# Mutating a minibinder against a GHKL domain

The only cysteine in the target, a GHKL domain-containing protein from Bacillota, lies on a helix amid hydrophobic side chains, right beside an aspartate. A 63-residue minibinder lays its own helix over this patch and pairs a strand with a nearby loop. All structures and binding outcomes here are computed predictions, and none comes from an experiment.

Target sequence: MEAQNKGIGISVEIDEPVRDLFIEVLDFITFLSILCDNAIEASLESEDPQLTLAMLQETNSLILIVENSTKAEKIDLARIFEKDYSSKGEGRGLGLYKIQQLLEKYPKTTVSTKSSNYRFTQSLTFWKE

Starting binder: MAKVDVSSDPYRLEVVVEDGRLLVALYSKDDDGVPELDFDFPDDVDSEEIIDRLARLFERLFT

In silico complex, binder last:
Amino acid sequence: MEAQNKGIGISVEIDEPVRDLFIEVLDFITFLSILCDNAIEASLESEDPQLTLAMLQETNSLILIVENSTKAEKIDLARIFEKDYSSKGEGRGLGLYKIQQLLEKYPKTTVSTKSSNYRFTQSLTFWKE
Amino acid sequence: MAKVDVSSDPYRLEVVVEDGRLLVALYSKDDDGVPELDFDFPDDVDSEEIIDRLARLFERLFT
């Protein structure tokens, strides 16, 4: 499914209903909200804003994927960390501090970050245990 | 039962929380919705907060 609003081409790719989060629902919504907010902000800086939200439910894991278009071909991840640090506080700015706090609560969560070809992708895998 | 129906043409979000189950369906003008989230959660979770946060996220994404 693909959606567009405010000039952002939005695609939601969830083939089967997500039935198990393996983490607390409010924490999941916090992860989702921060990733989506960051993706919206970054995509709006690009020439053709695009955002993809995907969720893949497996027997023992849930993969949450948020991808957005970027103005630069490749994002300097150290710069992103510095911006969030400078904002200081309750997830103001990019929300990376809150993500780090949540990852301490869910230490088995795996994180994948990719940036290339004017696309930035973050994936979080939540594990059953 | 807590329920929210939020629309931003041509899209509509329906969030239903009842008896520890969360159902989220996203519809477009030309599609029949399929639930995207369908799970149980502990009794002590504030269902009104779940609904409010998902509705706000929908508005940020689609409006």

Each variant is built from, and compared with, the best design so far, called the incumbent. Mutations are always in the binder, and residues belong to the binder unless marked as the target's.

## R60Y/T63E

Q: Helix residue R60 forms a salt bridge with target D37, and terminal T63 has a backbone hydrogen bond to target N5. What does R60Y/T63E do?

A: Predicted binding is greatly reduced, and the starting design stays. The binder can no longer be placed with confidence. Losing the salt bridge and adding negative charge are both plausible causes, but this variant cannot separate them.

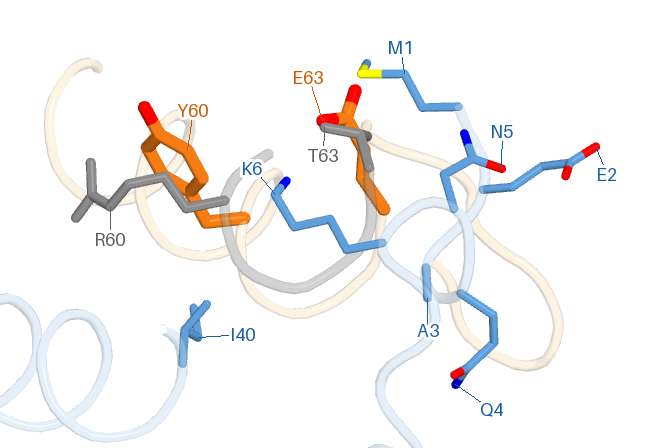
R60Y/T63E near target N5, K6 and I40, with old side chains in gray, new ones in orange and target residues in blue. Dashes in these pictures mark polar contacts in a single prediction; the discussion ignores those that don't recur across predictions.

## L37Y/F62Y

Q: Strand residue L37 rests against target V18, while F62 touches target I10 and hydrogen-bonds through its backbone to target N5. How does L37Y/F62Y fare?

A: The calculation strongly disfavors it, so it is dropped. No reliable bound arrangement emerges. Each tyrosine brings a hydroxyl to a hydrophobic contact, and either could be responsible.

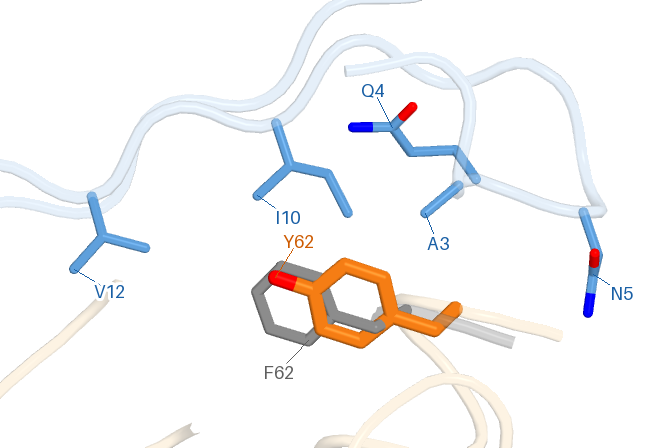
F62Y with target N5, I10 and V12.

## F39V

Q: F39, on the pairing strand, contacts target R19, L21 and V25. What follows from shrinking it with F39V?

A: Predicted affinity rises, and F39V joins the incumbent. Valine keeps target R19 and L21 but gives up V25, as does V45. I50 gains target L26, and R21 no longer sits near the like charge of target R19. A small, strand-favoring side chain may let the surfaces settle together more comfortably.

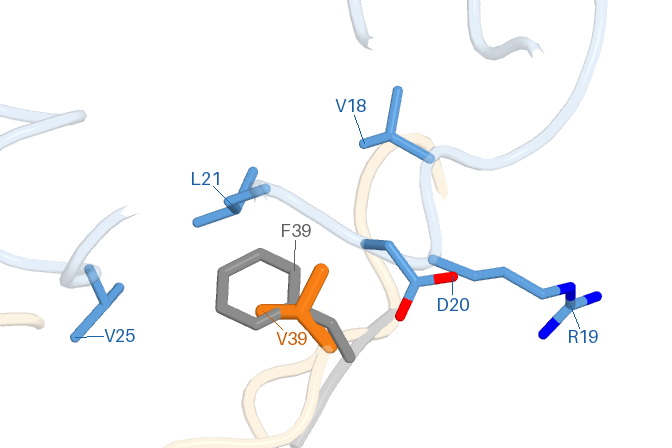
F39V with target R19, L21 and V25.

## L37Y

Q: L37 lies against target V18. What happens with L37Y alone?

A: Predicted affinity falls sharply, and leucine stays. Again the complex cannot be modelled reliably, probably because the bulky, polar-tipped ring fits poorly beside the paired backbones. This mutation could by itself account for the L37Y/F62Y result, leaving the effect of F62Y unknown.

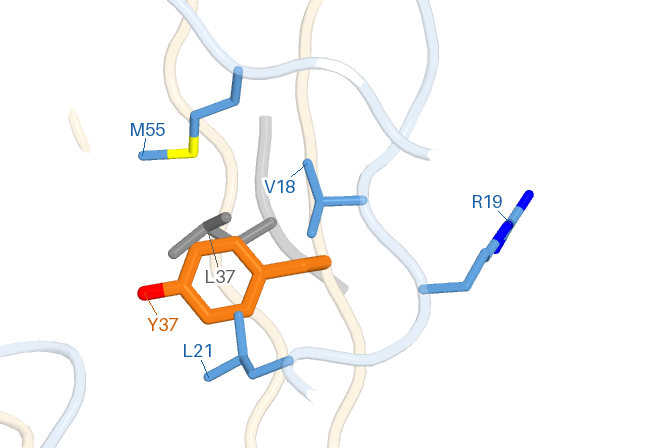
L37Y with target V18, L21 and M55.

## R60W

Q: R60 lies against target D37 and pairs with its charge. How does R60W compare?

A: It is predicted to weaken binding and is set aside. Tryptophan touches target K6, D37 and I40, with a hydrogen bond to D37 and a backbone one to K6, while E49 loses target L26 and I50 loses target V25. The new contacts apparently cannot replace the salt bridge, which R60Y also removes.

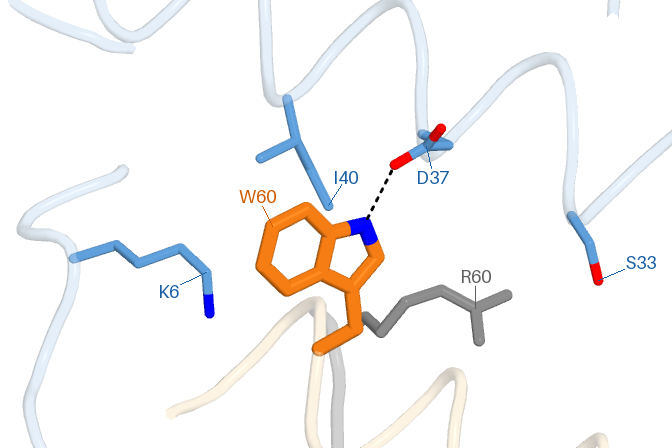
R60W with target K6, D37 and I40.

## Y11H/P35S

Q: Y11 only grazes target M1 and I10, and P35 only grazes target P17. What is the effect of Y11H/P35S?

A: Predicted binding is improved, and both mutations are carried forward. H11 has no lasting target contact, whereas S35 meets target I14. E36 shifts from target I14 to P17, L37 gains target M55, and L61 gains target I10. Removing proline may relax the pairing strand, though neither mutation can be credited alone.

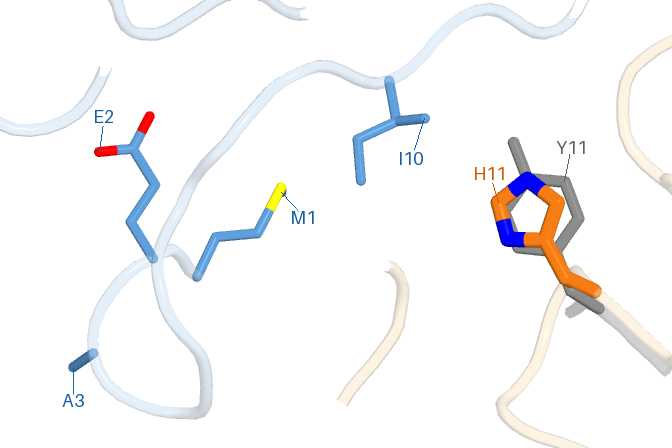
Y11H with target M1 and I10.

## L54I

Q: L54, in the helix, touches target I29. Does its isomer, introduced by L54I, behave differently?

A: The mutation is predicted to be neutral and is not kept. Isoleucine still meets target I29, suggesting that either hydrophobic shape serves. D9 and H11 gain hydrogen bonds to target Q4, while R53 loses its packing against target T30 and L61 loses target I40.

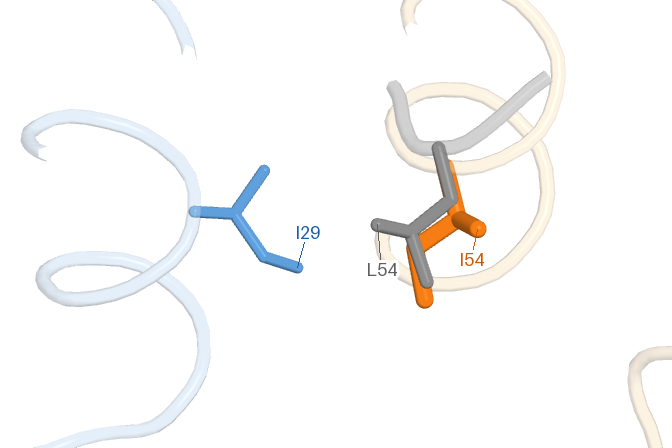
L54I with target I29.

## L22F

Q: Strand residue L22 hardly reaches target V25. What comes of enlarging it with L22F?

A: Predicted binding is reduced, so the incumbent stands. The ring does reach target V25, but packing is lost between V39 and target V18, I50 and target L26, and R53 and target T30. The extra bulk may wedge neighboring surfaces apart.

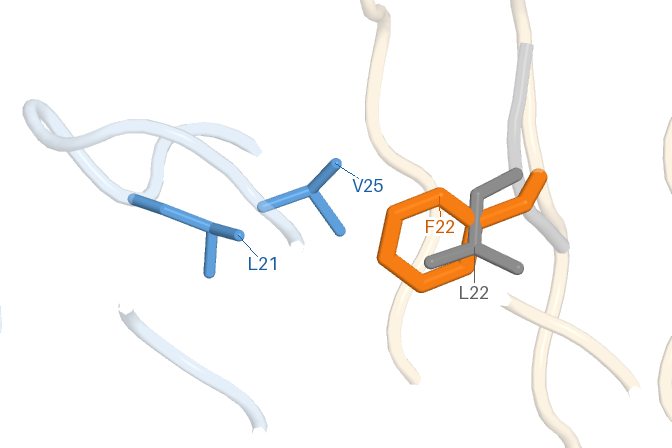
L22F with target L21 and V25.

## L57T

Q: L57 sits in the helix against target L32 and the cysteine, C36. What does L57T do here?

A: It is predicted to be highly deleterious and is discarded. Threonine touches the same residues, and only the contact of L61 with target I10 disappears, so the contacts understate the cost. A short, polar, β-branched side chain probably fills this hydrophobic patch poorly and suits a helix less well.

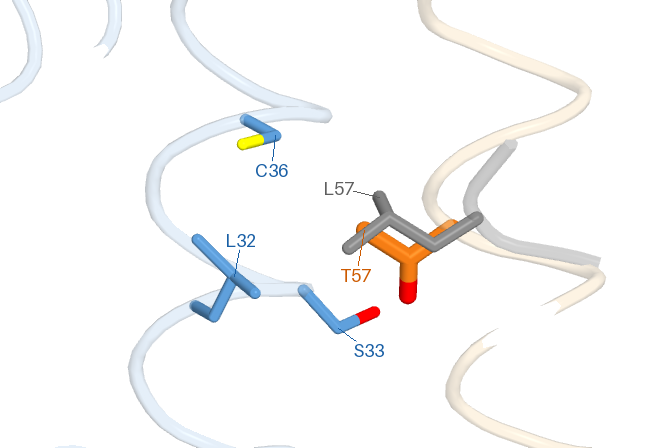
L57T with target L32, S33 and C36.

## S35G

Q: S35 rests on target I14. What if S35G removes its side chain?

A: Predicted binding is essentially unchanged, and serine remains. Glycine only brushes target I14, V34 picks up target V12, and L37 loses target M55. The serine contact therefore seems dispensable.

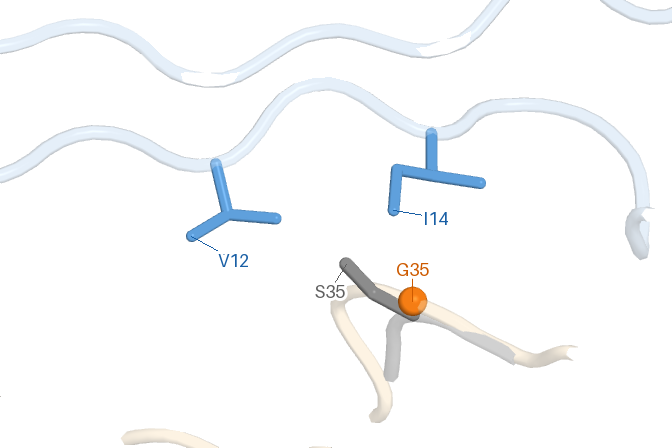
S35G with target V12 and I14.

## V45W

Q: Loop residue V45 touches target V25 and L26. How does the much larger side chain of V45W fare?

A: The calculation disfavors it, and valine is retained. Tryptophan keeps target L26 but trades V25 for the acidic E24. R53 shifts its packing from target T30 to L26, L61 loses target I40, and E59 nears the like charge of target E2. The ring may be too large to nestle here, disturbing the helix that follows.

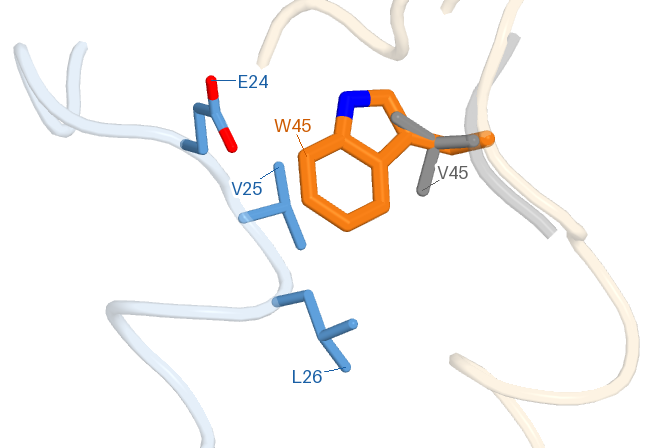
V45W with target E24, V25 and L26.

## E36D

Q: E36 lies against target P17 and shares a backbone hydrogen bond with target V18. What does shortening it with E36D do?

A: Predicted affinity falls, so glutamate stays. The backbone bond survives, but aspartate touches target I14 instead of P17. S35 loses target I14, and V39 loses target V18. Aspartate is a poor strand former and may distort this edge of the sheet.

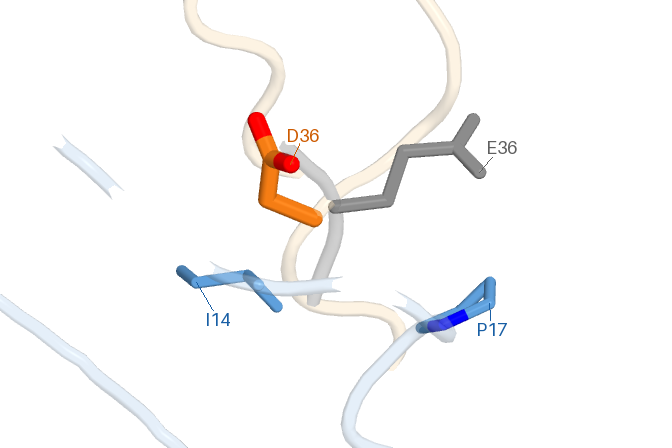
E36D with target I14 and P17.

## E49M

Q: The charged helix residue E49 touches hydrophobic target L26. What is the result of E49M?

A: Predicted affinity holds level, and the incumbent is unaltered. Methionine makes the same contact, while L37 loses target M55. Glutamate's methylene groups may already supply all the packing this position can offer.

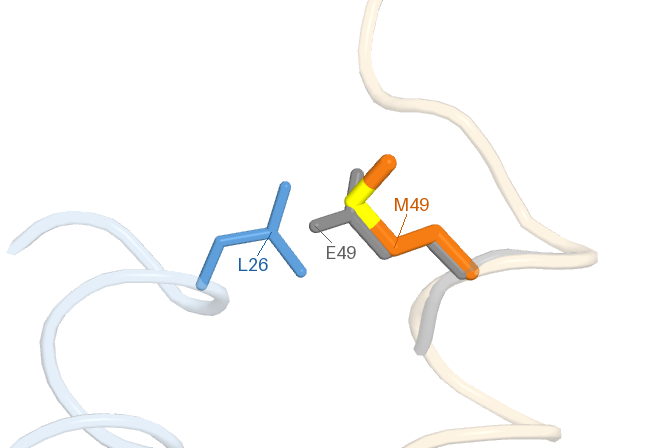
E49M with target L26.

## F41I/F62I

Q: F41, in a loop, touches target V25, and F62 touches target I10. What happens when F41I/F62I replaces both rings?

A: The pair is predicted to weaken binding and is not adopted. I41 keeps target V25, but I62 leaves target I10 and merely skims target Q4 and N5. L57 gains target S33. The lost I10 contact is a plausible cause, although a cost at position 41 cannot be excluded.

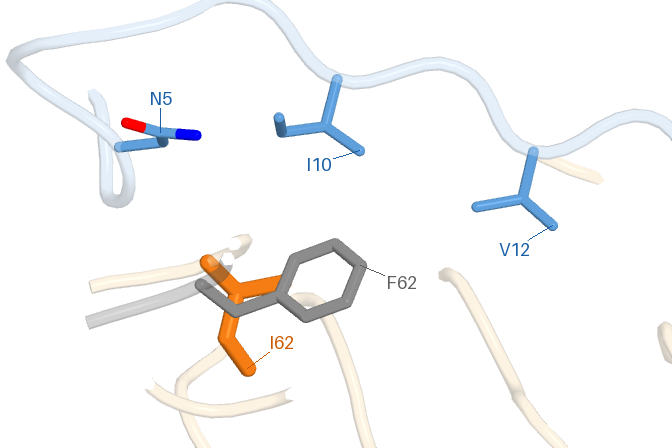
F62I with target N5, I10 and V12.

## S28N

Q: Strand residue S28 has no persistent contact with the target. Does S28N matter?

A: It is predicted to be beneficial and enters the incumbent. Asparagine makes no lasting contact either, and L37 loses target M55. The contacts do not explain the gain.

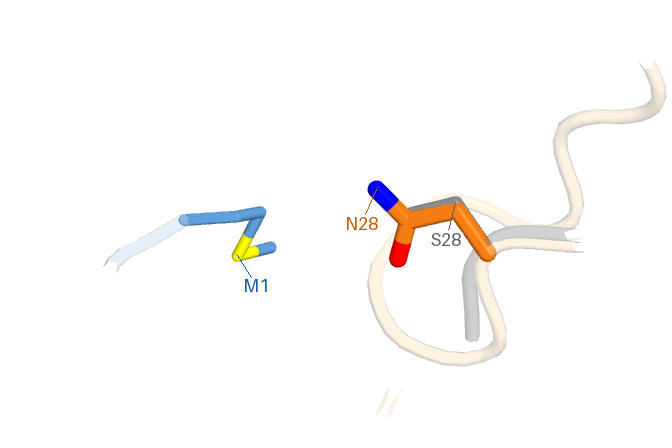
S28N with target M1.

## E36T

Q: E36 still touches target P17 and pairs its backbone with target V18. How does the uncharged threonine of E36T compare?

A: Predicted binding is unchanged, and the mutation is not retained. Threonine preserves both interactions, though T63 loses a backbone hydrogen bond to target N5. Taken with E36D, this suggests that strand compatibility and contact with target P17 matter more than charge.

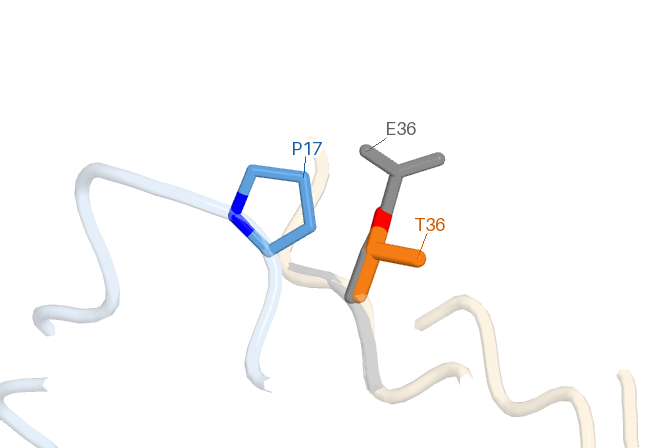
E36T with target P17.

## D38E

Q: D38 pairs its backbone with target V18 and forms a salt bridge with target R19. What does lengthening it with D38E do?

A: The calculation shows no clear preference, so aspartate stays. Glutamate keeps both interactions, presumably because the flexible arginine accommodates either length. V39 loses target V18, V45 loses target V25, and R21 again approaches target R19.

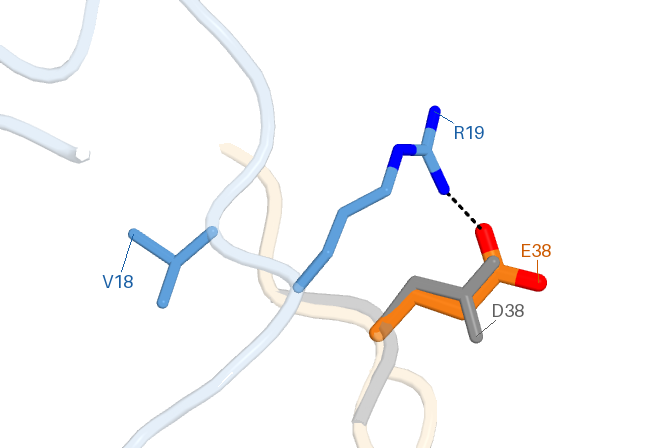
D38E with target V18 and R19.

## D40E

Q: D40 lies on the pairing strand without a stable target contact. What is the effect of D40E?

A: It is predicted to be neutral and is left out. Glutamate does not engage the target either, so a swap that preserves charge probably has little to alter.

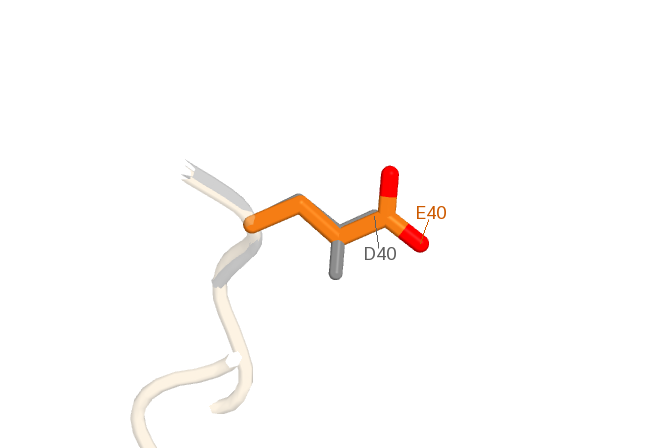
D40E, with no target residue close enough to be drawn.

## What this target wants from a binder

The best design carries Y11H/S28N/P35S/F39V. Its predicted binding is greatly improved over the start, and its interface is modelled with confidence.

Final binder: MAKVDVSSDPHRLEVVVEDGRLLVALYNKDDDGVSELDVDFPDDVDSEEIIDRLARLFERLFT

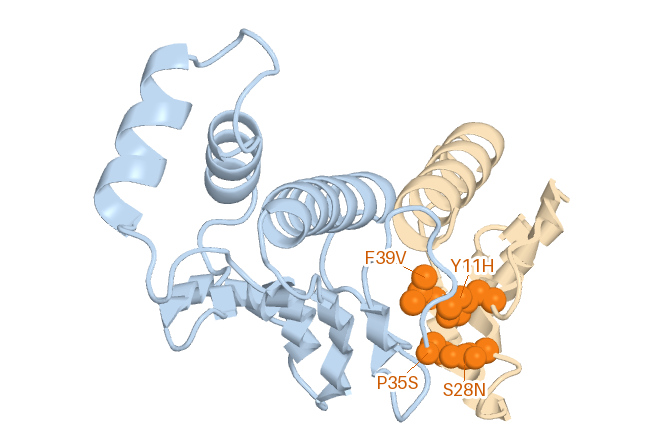
The final complex, with the target in pale blue, the binder in pale orange and side chains that differ from the start as orange spheres.

The predictions favor a strand whose backbone pairs with target V18 through positions 36 and 38. They favor glutamate or threonine at 36, leucine at 37, a compact valine at 39, and either acid at 38 to meet target R19.

Along the helix, they favor leucine at 57 against target L32 and C36, leucine or isoleucine at 54 against target I29, and arginine at 60 opposite target D37. I50, R53 and L61 also line the modelled interface but are untested. F41 and F62 are best retained, although the evidence comes only from double mutants.

The calculation disfavors large rings at 22, 37, 45 and 60, threonine at 57 and aspartate at 36, while positions 35, 40 and 49 tolerate some change. Extra contacts alone do not reliably raise predicted affinity here. The favored designs preserve the backbone pairing, the salt bridges and the hydrophobic fit without crowding them.